# Minibinder substitutions against a Corynebacterium CAT RNA binding domain-containing protein

The target was a CAT RNA binding domain-containing protein from Corynebacterium. Its binding site was a largely helical surface, with a hydrophobic middle bordered by charged residues and a proline-containing loop.

Target sequence: MKIVRVLNNNVVLATRDDGGEVVLTGWGLGFGKKAGQPVDKSKVKQVFVPEHGRNVDNMGSLLASLDLDYVDLATNLVDGVAGALIPHPESATVIALADHIQMSIKGRA

Starting binder, 89 residues: NILSLFFKLLKKKSSFNLSEDIILKMWINLLYSLVEVLFEQHGDEFTEEEIIKKILKYVREEMGKYFSDDKIDFVFKNVLEYYKERKKQ

Folding the sequences together gives this model.
């Protein structure tokens, strides 16, 4: 996978070898990196594939606005509830929940 | 366990020691968000009753490791009341 754009220290837009674009998250994943460089796979925590017809740049911008701790919590919560019924929770579900969690905690601080 | 992750996140993001009552209220609010997101994103695949049943099953399993049955029942009551009030609107 190669970096298309670094969105912040923890979020990058990348292309897979098949040409598909994805958003990758991970602590320090974008730190010191530039477009065209290979992704450090050891730092990748999650891969977010855009839904068919969805703008990958919009998904990347949303993820870049979120604290990865809230993204991690949202992922585990959806996986725990969905289980066998939703074997692959959609990126939109995880991102929406992470945004709700972040707004709730920050708004009450 | 999801609650252990939740507790760690709250300690990391808060300057204060949070009381159990405040932690439970924040947990309940998180569950309201989960209800809304799952209804919005998966309401075509599952009925609202199916989604609520899944949430409550998961909540009992996860809370049972840390909380007494009366605390779990309190959380259940709040989530069910939220769902009931939502249906009136």
């Amino acid at each position: 996978m190669k970096i298309v754009r670094v969105l912040n220290n923890n979020v990058v837009l990348a292309t897979r070898d098949d040409g598909g674009e994805v958003v990758l998250t991970g602590w320090g994943l974008g730190f010191g990196k530039k477009a065209g460089q290979p992704v450090d796979k050891s730092k990748v925590k999650q891969v977010f594939v855009p839904e068919h017809g969805r703008n990958v740049d919009n998904m990347g911008s949303l993820l870049a606005s979120l604290d990865l701790d809230y993204v991690d919590l949202a992922t585990n919560l959806v996986d725990g509830v969905a289980g066998a019924l939703i074997p692959h929770p959609e990126s939109a579900t995880v991102i929406a929940l992470a945004d709700h969690i972040q707004m709730s905690i920050k708004g009450r601080a | 366990n999801i609650l252990s992750l939740f507790f760690k996140l709250l300690k990391k993001k808060s300057s204060f020691n949070l009381s159990e009552d405040i932690i439970l209220k924040m947990w309940i609010n998180l569950l309201y968000s989960l209800v809304e997101v799952l209804f919005e994103q998966h309401g075509d695949e599952f009925t609202e009753e199916e989604i609520i049943k899944k949430i409550l099953k998961y909540v009992r399993e996860e809370m049972g490791k840390y909380f007494s049955d009366d605390k779990i029942d309190f959380v259940f009551k709040n989530v069910l009341e939220y769902y009931k009030e939502r249906k009136k609107q």

All structures and binding outcomes described here came from computational prediction, and none was measured. Each candidate was made from the baseline, the best design up to that point, and compared with it. Substitutions always refer to the binder.

## p.Leu34Ser + p.Tyr58Ser

Binder Leu34, in helix 2, rested against target Leu77 and Leu97, while Tyr58, in helix 3, covered target Gly80 and Val81. Replacing both with serine was predicted to weaken binding greatly. The serines only grazed those partners, probably leaving the hydrophobic middle of the site poorly covered. The starting design remained the baseline.

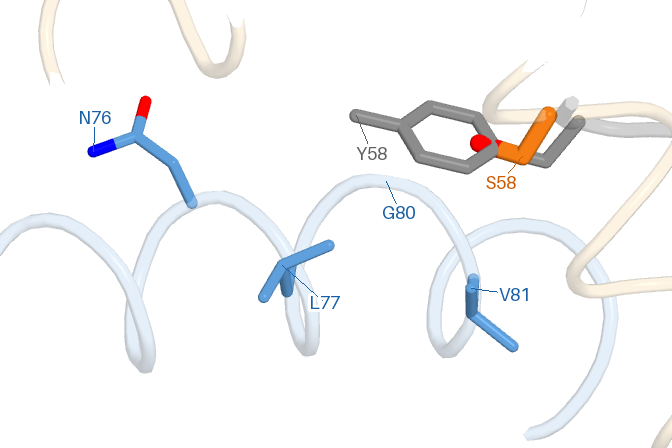
Binder p.Tyr58Ser near target Gly80 and Val81, with the old side chain gray, the new one orange and target residues blue. Each close-up shows one of several predicted models, with close polar atoms joined by dashes; the description keeps to bonds found in a majority of the models.

## p.Leu9Asn + p.His42Tyr

In helix 1, binder Leu9 touched target Asp69, Tyr70 and Leu73. His42, in helix 2, met target Ile86 and hydrogen-bonded to Thr93. This candidate was predicted to bind more weakly and was set aside. Asn9 hydrogen-bonded to the backbone of target Asp69 but left Leu73, and Tyr42 kept only the Ile86 contact. Placing a polar amide in a partly hydrophobic spot may have been costly.

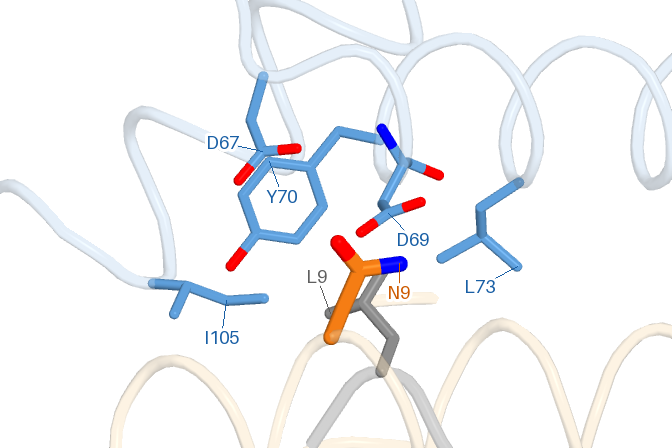
Binder p.Leu9Asn beside target Asp69, Tyr70 and Leu73.

## p.Lys13Glu + p.Leu30Val

Binder Lys13, in helix 1, formed salt bridges with target Asp67 and Asp69, and Leu30, in helix 2, contacted target Leu77 and Ile101. The pair was predicted to strengthen binding and became the baseline.

Glu13 made a salt bridge to target Lys106, hydrogen-bonded to Tyr70 and touched Ile105, though it sat near the like charge of Asp67. Binder Lys12 picked up the bridge to Asp67, and Val30 retained only target Ile101. The charge reversal plausibly helped by engaging a basic residue while a neighbor served the acidic patch, but its effect was not isolated.

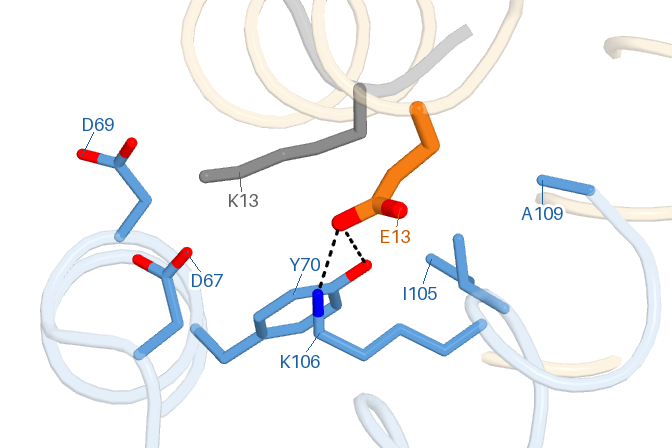
Binder p.Lys13Glu among target Asp67, Asp69, Tyr70 and Lys106.

## p.Leu9Val + p.Phe46Tyr

Binder Leu9 lay against target Asp69, Tyr70 and Leu73, and Phe46, in a loop, against target Leu85 and Ile86. Predicted binding was essentially unchanged, so the baseline stayed. Val9 traded target Leu73 for Ile105, and Tyr46 added a hydrogen bond to the Leu85 backbone. Both substitutions preserved nonpolar contact, which may explain the tolerance.

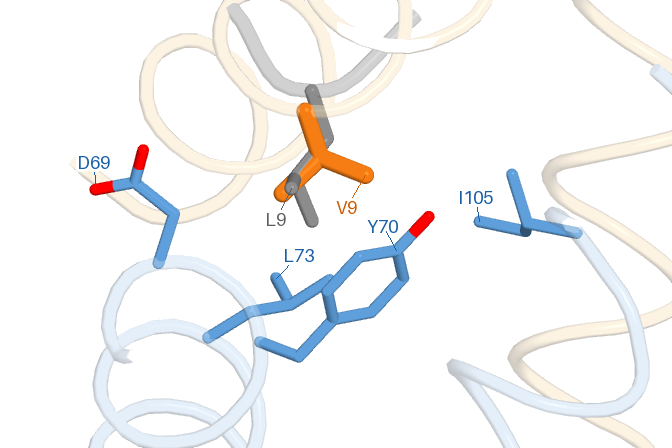
Binder p.Leu9Val with target Tyr70, Leu73 and Ile105.

## p.Ile2Pro + p.Leu9Ile + p.Ser14Phe + p.His42Tyr

Binder Ile2, early in helix 1, touched target Leu73, Asn76 and Leu77. Leu9 met target Asp69, Tyr70 and Leu73, and His42 met target Ile86 and Thr93. Ser14, in a loop, had no lasting partner. The candidate was predicted to bind more tightly, and all four substitutions were carried forward.

Pro2 kept target Asn76 and Leu77, Ile9 added Ile105 to its partners, and Phe14 reached Arg108 and Ala109. Tyr42 settled against target Ala82, Leu85 and Pro87, hydrogen-bonding to the Pro87 backbone. Broader coverage at both ends of the site was a likely reason. The same p.His42Tyr had accompanied a predicted loss earlier, so no single substitution could be credited.

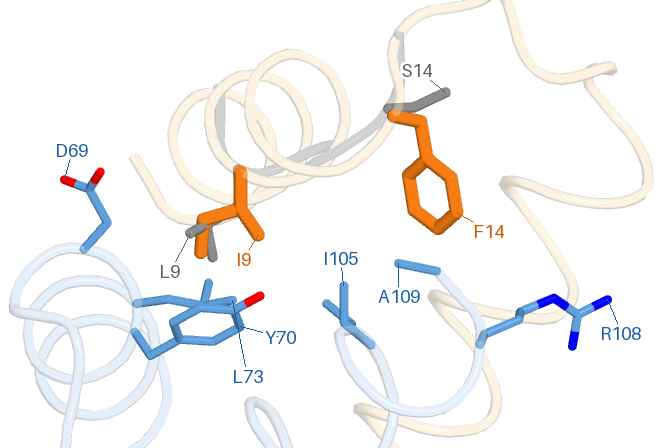
Binder p.Leu9Ile and p.Ser14Phe with target Leu73, Ile105, Arg108 and Ala109.

## p.Met26Ile + p.Tyr42Arg + p.Phe46Ile + p.Tyr58Gln

Binder Met26, in helix 2, contacted target Ile105 and Arg108. Tyr42 and Phe46 lay around target Leu85, and Tyr58 spanned target Leu77, Gly80 and Val81. Together the substitutions left predicted binding about level and were not kept. Ile26 held the same partners and Ile46 added target Ile86, but Arg42 only brushed Ile86 and Gln58 kept just Gly80. New contacts, including binder Leu34 with target Val78 and binder Lys54 with target Val81, may have compensated.

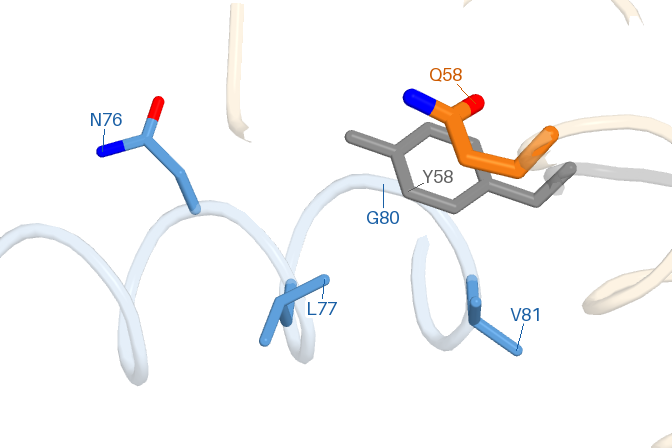
Binder p.Tyr58Gln near target Leu77, Gly80 and Val81.

## p.Glu13Arg + p.Val30Lys + p.Phe46Tyr + p.Tyr58Gln

Binder Glu13 paired with target Lys106, Val30 touched Ile101, Phe46 touched Leu85, and Tyr58 covered Gly80 and Val81. This combination was predicted to weaken binding severely and was discarded. The binder could not be placed reliably, so no new contacts could be read. Because Tyr46 and Gln58 had each appeared in neutral candidates, suspicion fell on the new positive charges, which would face target Lys106 and the hydrophobic Ile101.

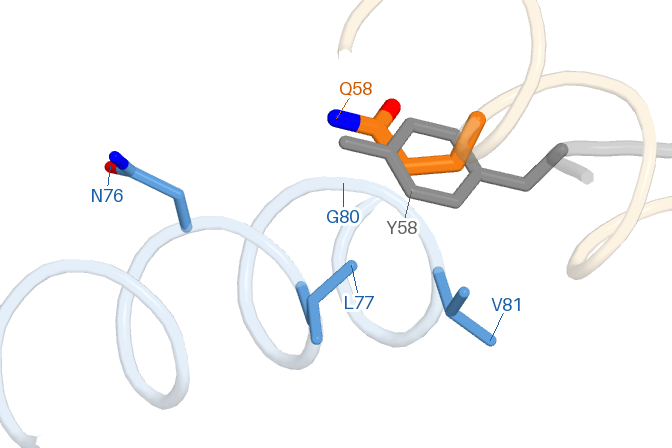
Binder p.Tyr58Gln shown with target Asn76, Leu77, Gly80 and Val81.

## p.Val37Leu + p.Lys54Trp

Binder Val37, in helix 2, sat against target Thr93, Ala96 and Leu97, and Lys54, in helix 3, against target Leu85. No clear change in binding was predicted, and the baseline stood. Leu37 kept target Ala96 and Leu97, while Trp54 still met only Leu85. The extra bulk apparently found little new surface to cover.

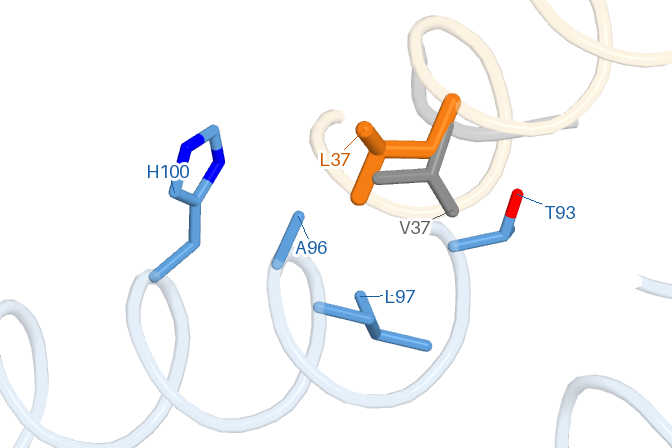
Binder p.Val37Leu facing target Thr93, Ala96 and Leu97.

## p.Glu13Asn + p.Glu45Ile

Binder Glu13 engaged target Tyr70, Ile105 and Lys106, and Glu45, in helix 2, leaned on target Pro87. The prediction was for weaker binding, so neither substitution was retained. Asn13 preserved the hydrogen bond to target Tyr70 but lost the Lys106 salt bridge, and Ile45 only skimmed Ile86. The missing ion pair probably contributed.

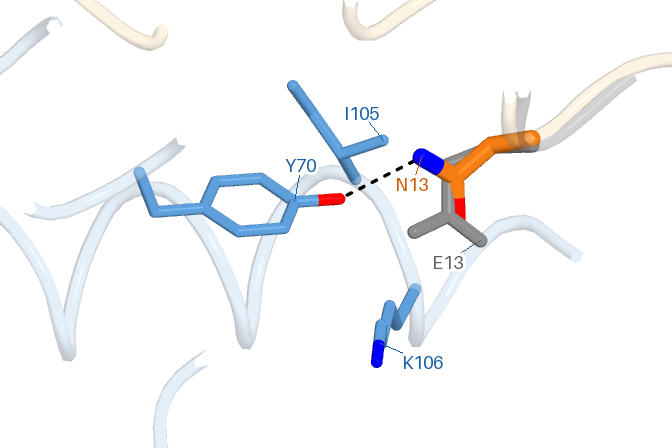
Binder p.Glu13Asn with target Tyr70, Ile105 and Lys106.

## p.Leu5Phe + p.Lys12Ser

In helix 1, binder Leu5 contacted target Asp72, Leu73 and Asn76, while Lys12 bridged to target Asp67 and Asp69. The candidate was predicted to bind more weakly and was dropped. Phe5 kept the leucine's partners, but Ser12 made no persistent contact. Removing a positive charge from beside the acidic patch was the likelier cause.

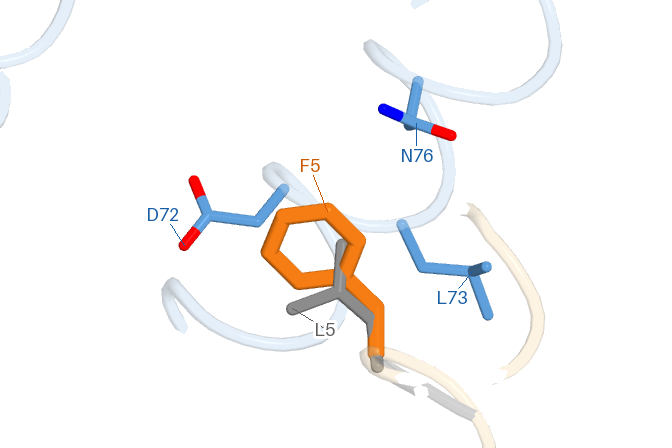
Binder p.Leu5Phe against target Asp72, Leu73 and Asn76.

## p.Lys8Tyr + p.Glu13Asp + p.Glu45Arg + p.Ile55Leu

Binder Lys8, in helix 1, formed a salt bridge with target Asp69, as Glu13 did with target Lys106. Glu45 touched target Pro87, and Ile55, in helix 3, touched target Val81. These substitutions were predicted to weaken binding, leaving the baseline in place.

Tyr8 and Asp13 stayed in contact with the target, but neither formed a salt bridge. Aspartate, one carbon shorter than glutamate, may have lacked the reach. Arg45 and Leu55 made only glancing contacts, so the cost could have been spread widely.

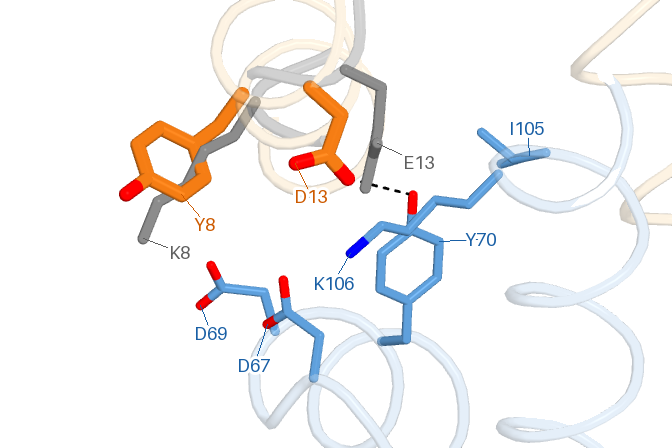
Binder p.Glu13Asp and p.Lys8Tyr with target Asp69, Tyr70 and Lys106.

## p.Lys8Arg + p.Tyr83Trp

Binder Lys8 was paired with target Asp69, whereas binder Tyr83, in helix 4, had no regular contact with the target. Tighter binding was predicted, and the candidate became the baseline.

Arg8 kept the salt bridge, and binder Trp83 remained off the interface. Farther away, binder Gln41 gained contact with target Pro89 and a hydrogen bond to the His88 backbone. Arginine pairs well with carboxylates, but the contacts did not clearly explain the gain.

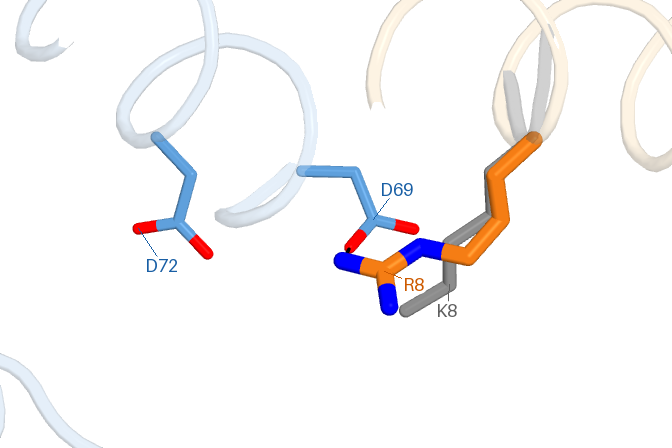
Binder p.Lys8Arg near target Asp69 and Asp72.

## p.Lys54Ile + p.Tyr58Arg

Binder Lys54 touched target Leu85, and Tyr58 lay across target Leu77, Gly80 and Val81. The pair was predicted to weaken binding and was not adopted. Ile54 still met Leu85, while Arg58 exchanged the ring's contacts for a hydrogen bond to the target Gly80 backbone. Binder Gln41 also lost its backbone hydrogen bonds to the target loop. A charge may have suited this nonpolar patch less well than the neutral glutamine tolerated earlier.

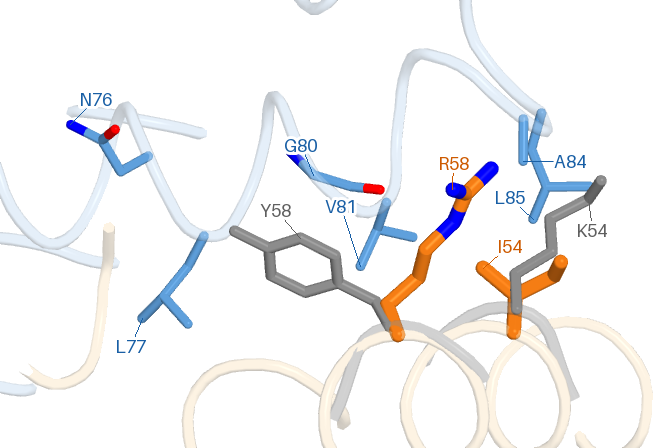
Binder p.Tyr58Arg and p.Lys54Ile with target Gly80, Val81 and Leu85.

## p.Ser33Lys + p.Gln41Asn

In helix 2, binder Ser33 only brushed target Leu97 and His100. Gln41 hydrogen-bonded to target Thr93 and the backbones of His88 and Glu90. This candidate was predicted to bind more weakly than the baseline, which was retained. Lys33 made fuller contact with target Leu97 and His100, but Asn41 kept only the Thr93 bond. The shorter amide probably could not span to the loop.

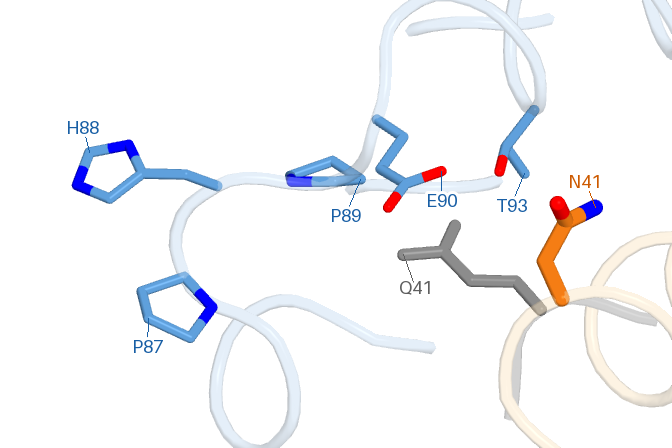
Binder p.Gln41Asn beside target His88, Pro89, Glu90 and Thr93.

## p.Met26Tyr + p.Leu34Phe + p.Val37Gln + p.Gln41Asn

Along helix 2, binder Met26 touched target Ile105 and Arg108, Leu34 and Val37 flanked target Leu97, and Gln41 held the target's His88–Glu90 loop. Binding was predicted to weaken, and the baseline stayed.

Tyr26 kept its partners, and Phe34 added target Val78 and Val81. Gln37 put a polar group against target Ala96 and Leu97, and Asn41 again missed the loop. Those last two changes may have outweighed any benefit from the larger ring.

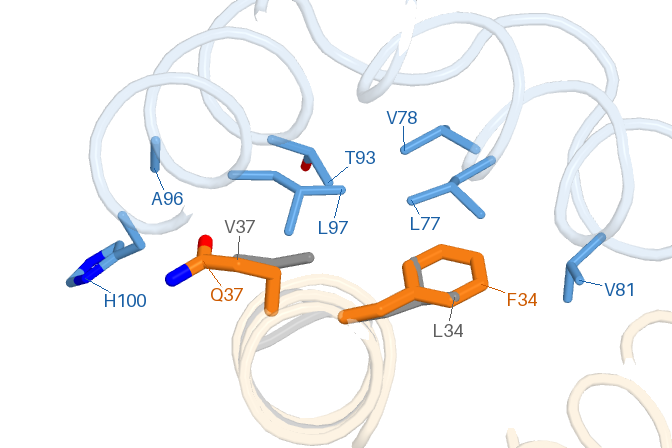
Binder p.Leu34Phe and p.Val37Gln with target Leu77, Val81, Ala96 and Leu97.

## p.Arg8Tyr + p.Glu13Leu

Binder Arg8 bridged to target Asp69, while Glu13 bridged to target Lys106 and hydrogen-bonded to Tyr70. The candidate was predicted to bind much more weakly and was rejected. Tyr8 still touched target Asp69, and Leu13 touched Ile105 and Lys106, but both salt bridges and the hydrogen bond were gone. Nonpolar contact seemed a poor replacement for charge pairing here.

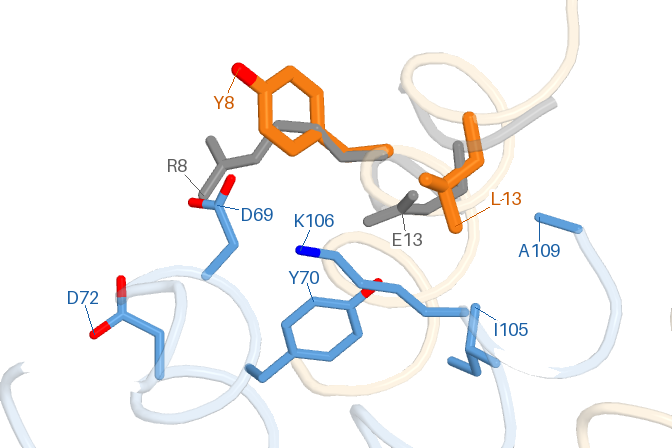
Binder p.Glu13Leu and p.Arg8Tyr with target Asp69, Tyr70 and Lys106.

## p.Phe14Leu + p.Ile22Gln + p.Val30Trp + p.Tyr58Thr

Binder Phe14 contacted target Arg108 and Ala109, and Ile22, in helix 2, grazed Arg108. Val30 met target Ile101, and Tyr58 covered target Leu77, Gly80 and Val81. A large weakening of binding was predicted, and the baseline was kept.

Leu14 and Gln22 lost target Arg108, and Thr58 lost Leu77. Trp30 reached target Leu73, Ile101 and Ile105 and hydrogen-bonded to Ser104, yet binder Phe6, Leu34 and Val37 each lost hydrophobic contact. The bulky indole may have wedged the surfaces apart.

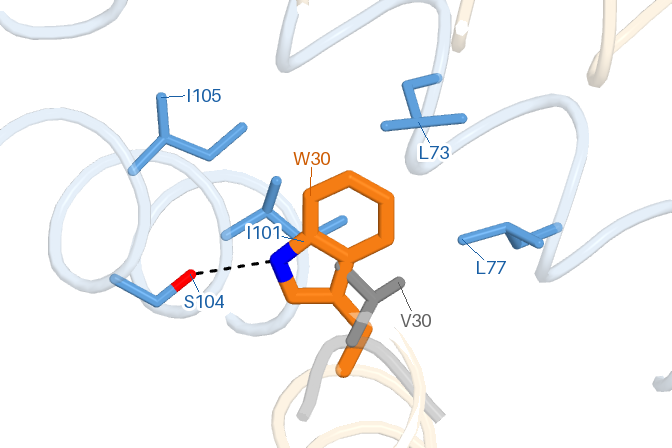
Binder p.Val30Trp among target Leu73, Ile101, Ser104 and Ile105.

## The final design

The best design overall carried p.Ile2Pro + p.Lys8Arg + p.Leu9Ile + p.Lys13Glu + p.Ser14Phe + p.Leu30Val + p.His42Tyr + p.Tyr83Trp. It was predicted to bind far more tightly than the starting design, with a confidently modelled interface.

Final binder: NPLSLFFRILKKEFSFNLSEDIILKMWINVLYSLVEVLFEQYGDEFTEEEIIKKILKYVREEMGKYFSDDKIDFVFKNVLEYWKERKKQ

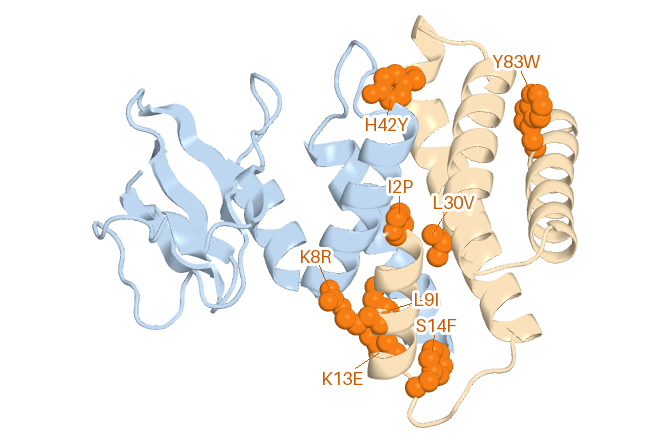
The final complex, with the target pale blue, the binder pale orange and side chains that differ from the start as orange spheres.

## What the predictions favored

Substitutions were always tested in groups, so preferences at single positions remained inferences. Over the target's hydrophobic middle (Leu73, Leu77, Leu97, Ile101 and Ile105), the predictions favored moderately sized nonpolar side chains: Ile9, Val30, Leu34, and valine or leucine at binder position 37. Candidates with polar residues at these positions, or tryptophan at 30, fared worse.

At the charged edge, they favored positive side chains at binder positions 8 and 12, facing target Asp67 and Asp69, and glutamate at 13, facing target Tyr70 and Lys106. Removing these charges or shortening the glutamate accompanied weaker predicted binding.

Around the rim, the favored design used Phe14 against target Arg108 and Ala109, Gln41 to reach the His88–Glu90 backbone, Tyr42 against Leu85 and Pro87, and Tyr58 over Gly80 and Val81. The two tyrosines were replaceable in one combination, but the predictions argued against asparagine at binder position 41 and serine, threonine or arginine at 58.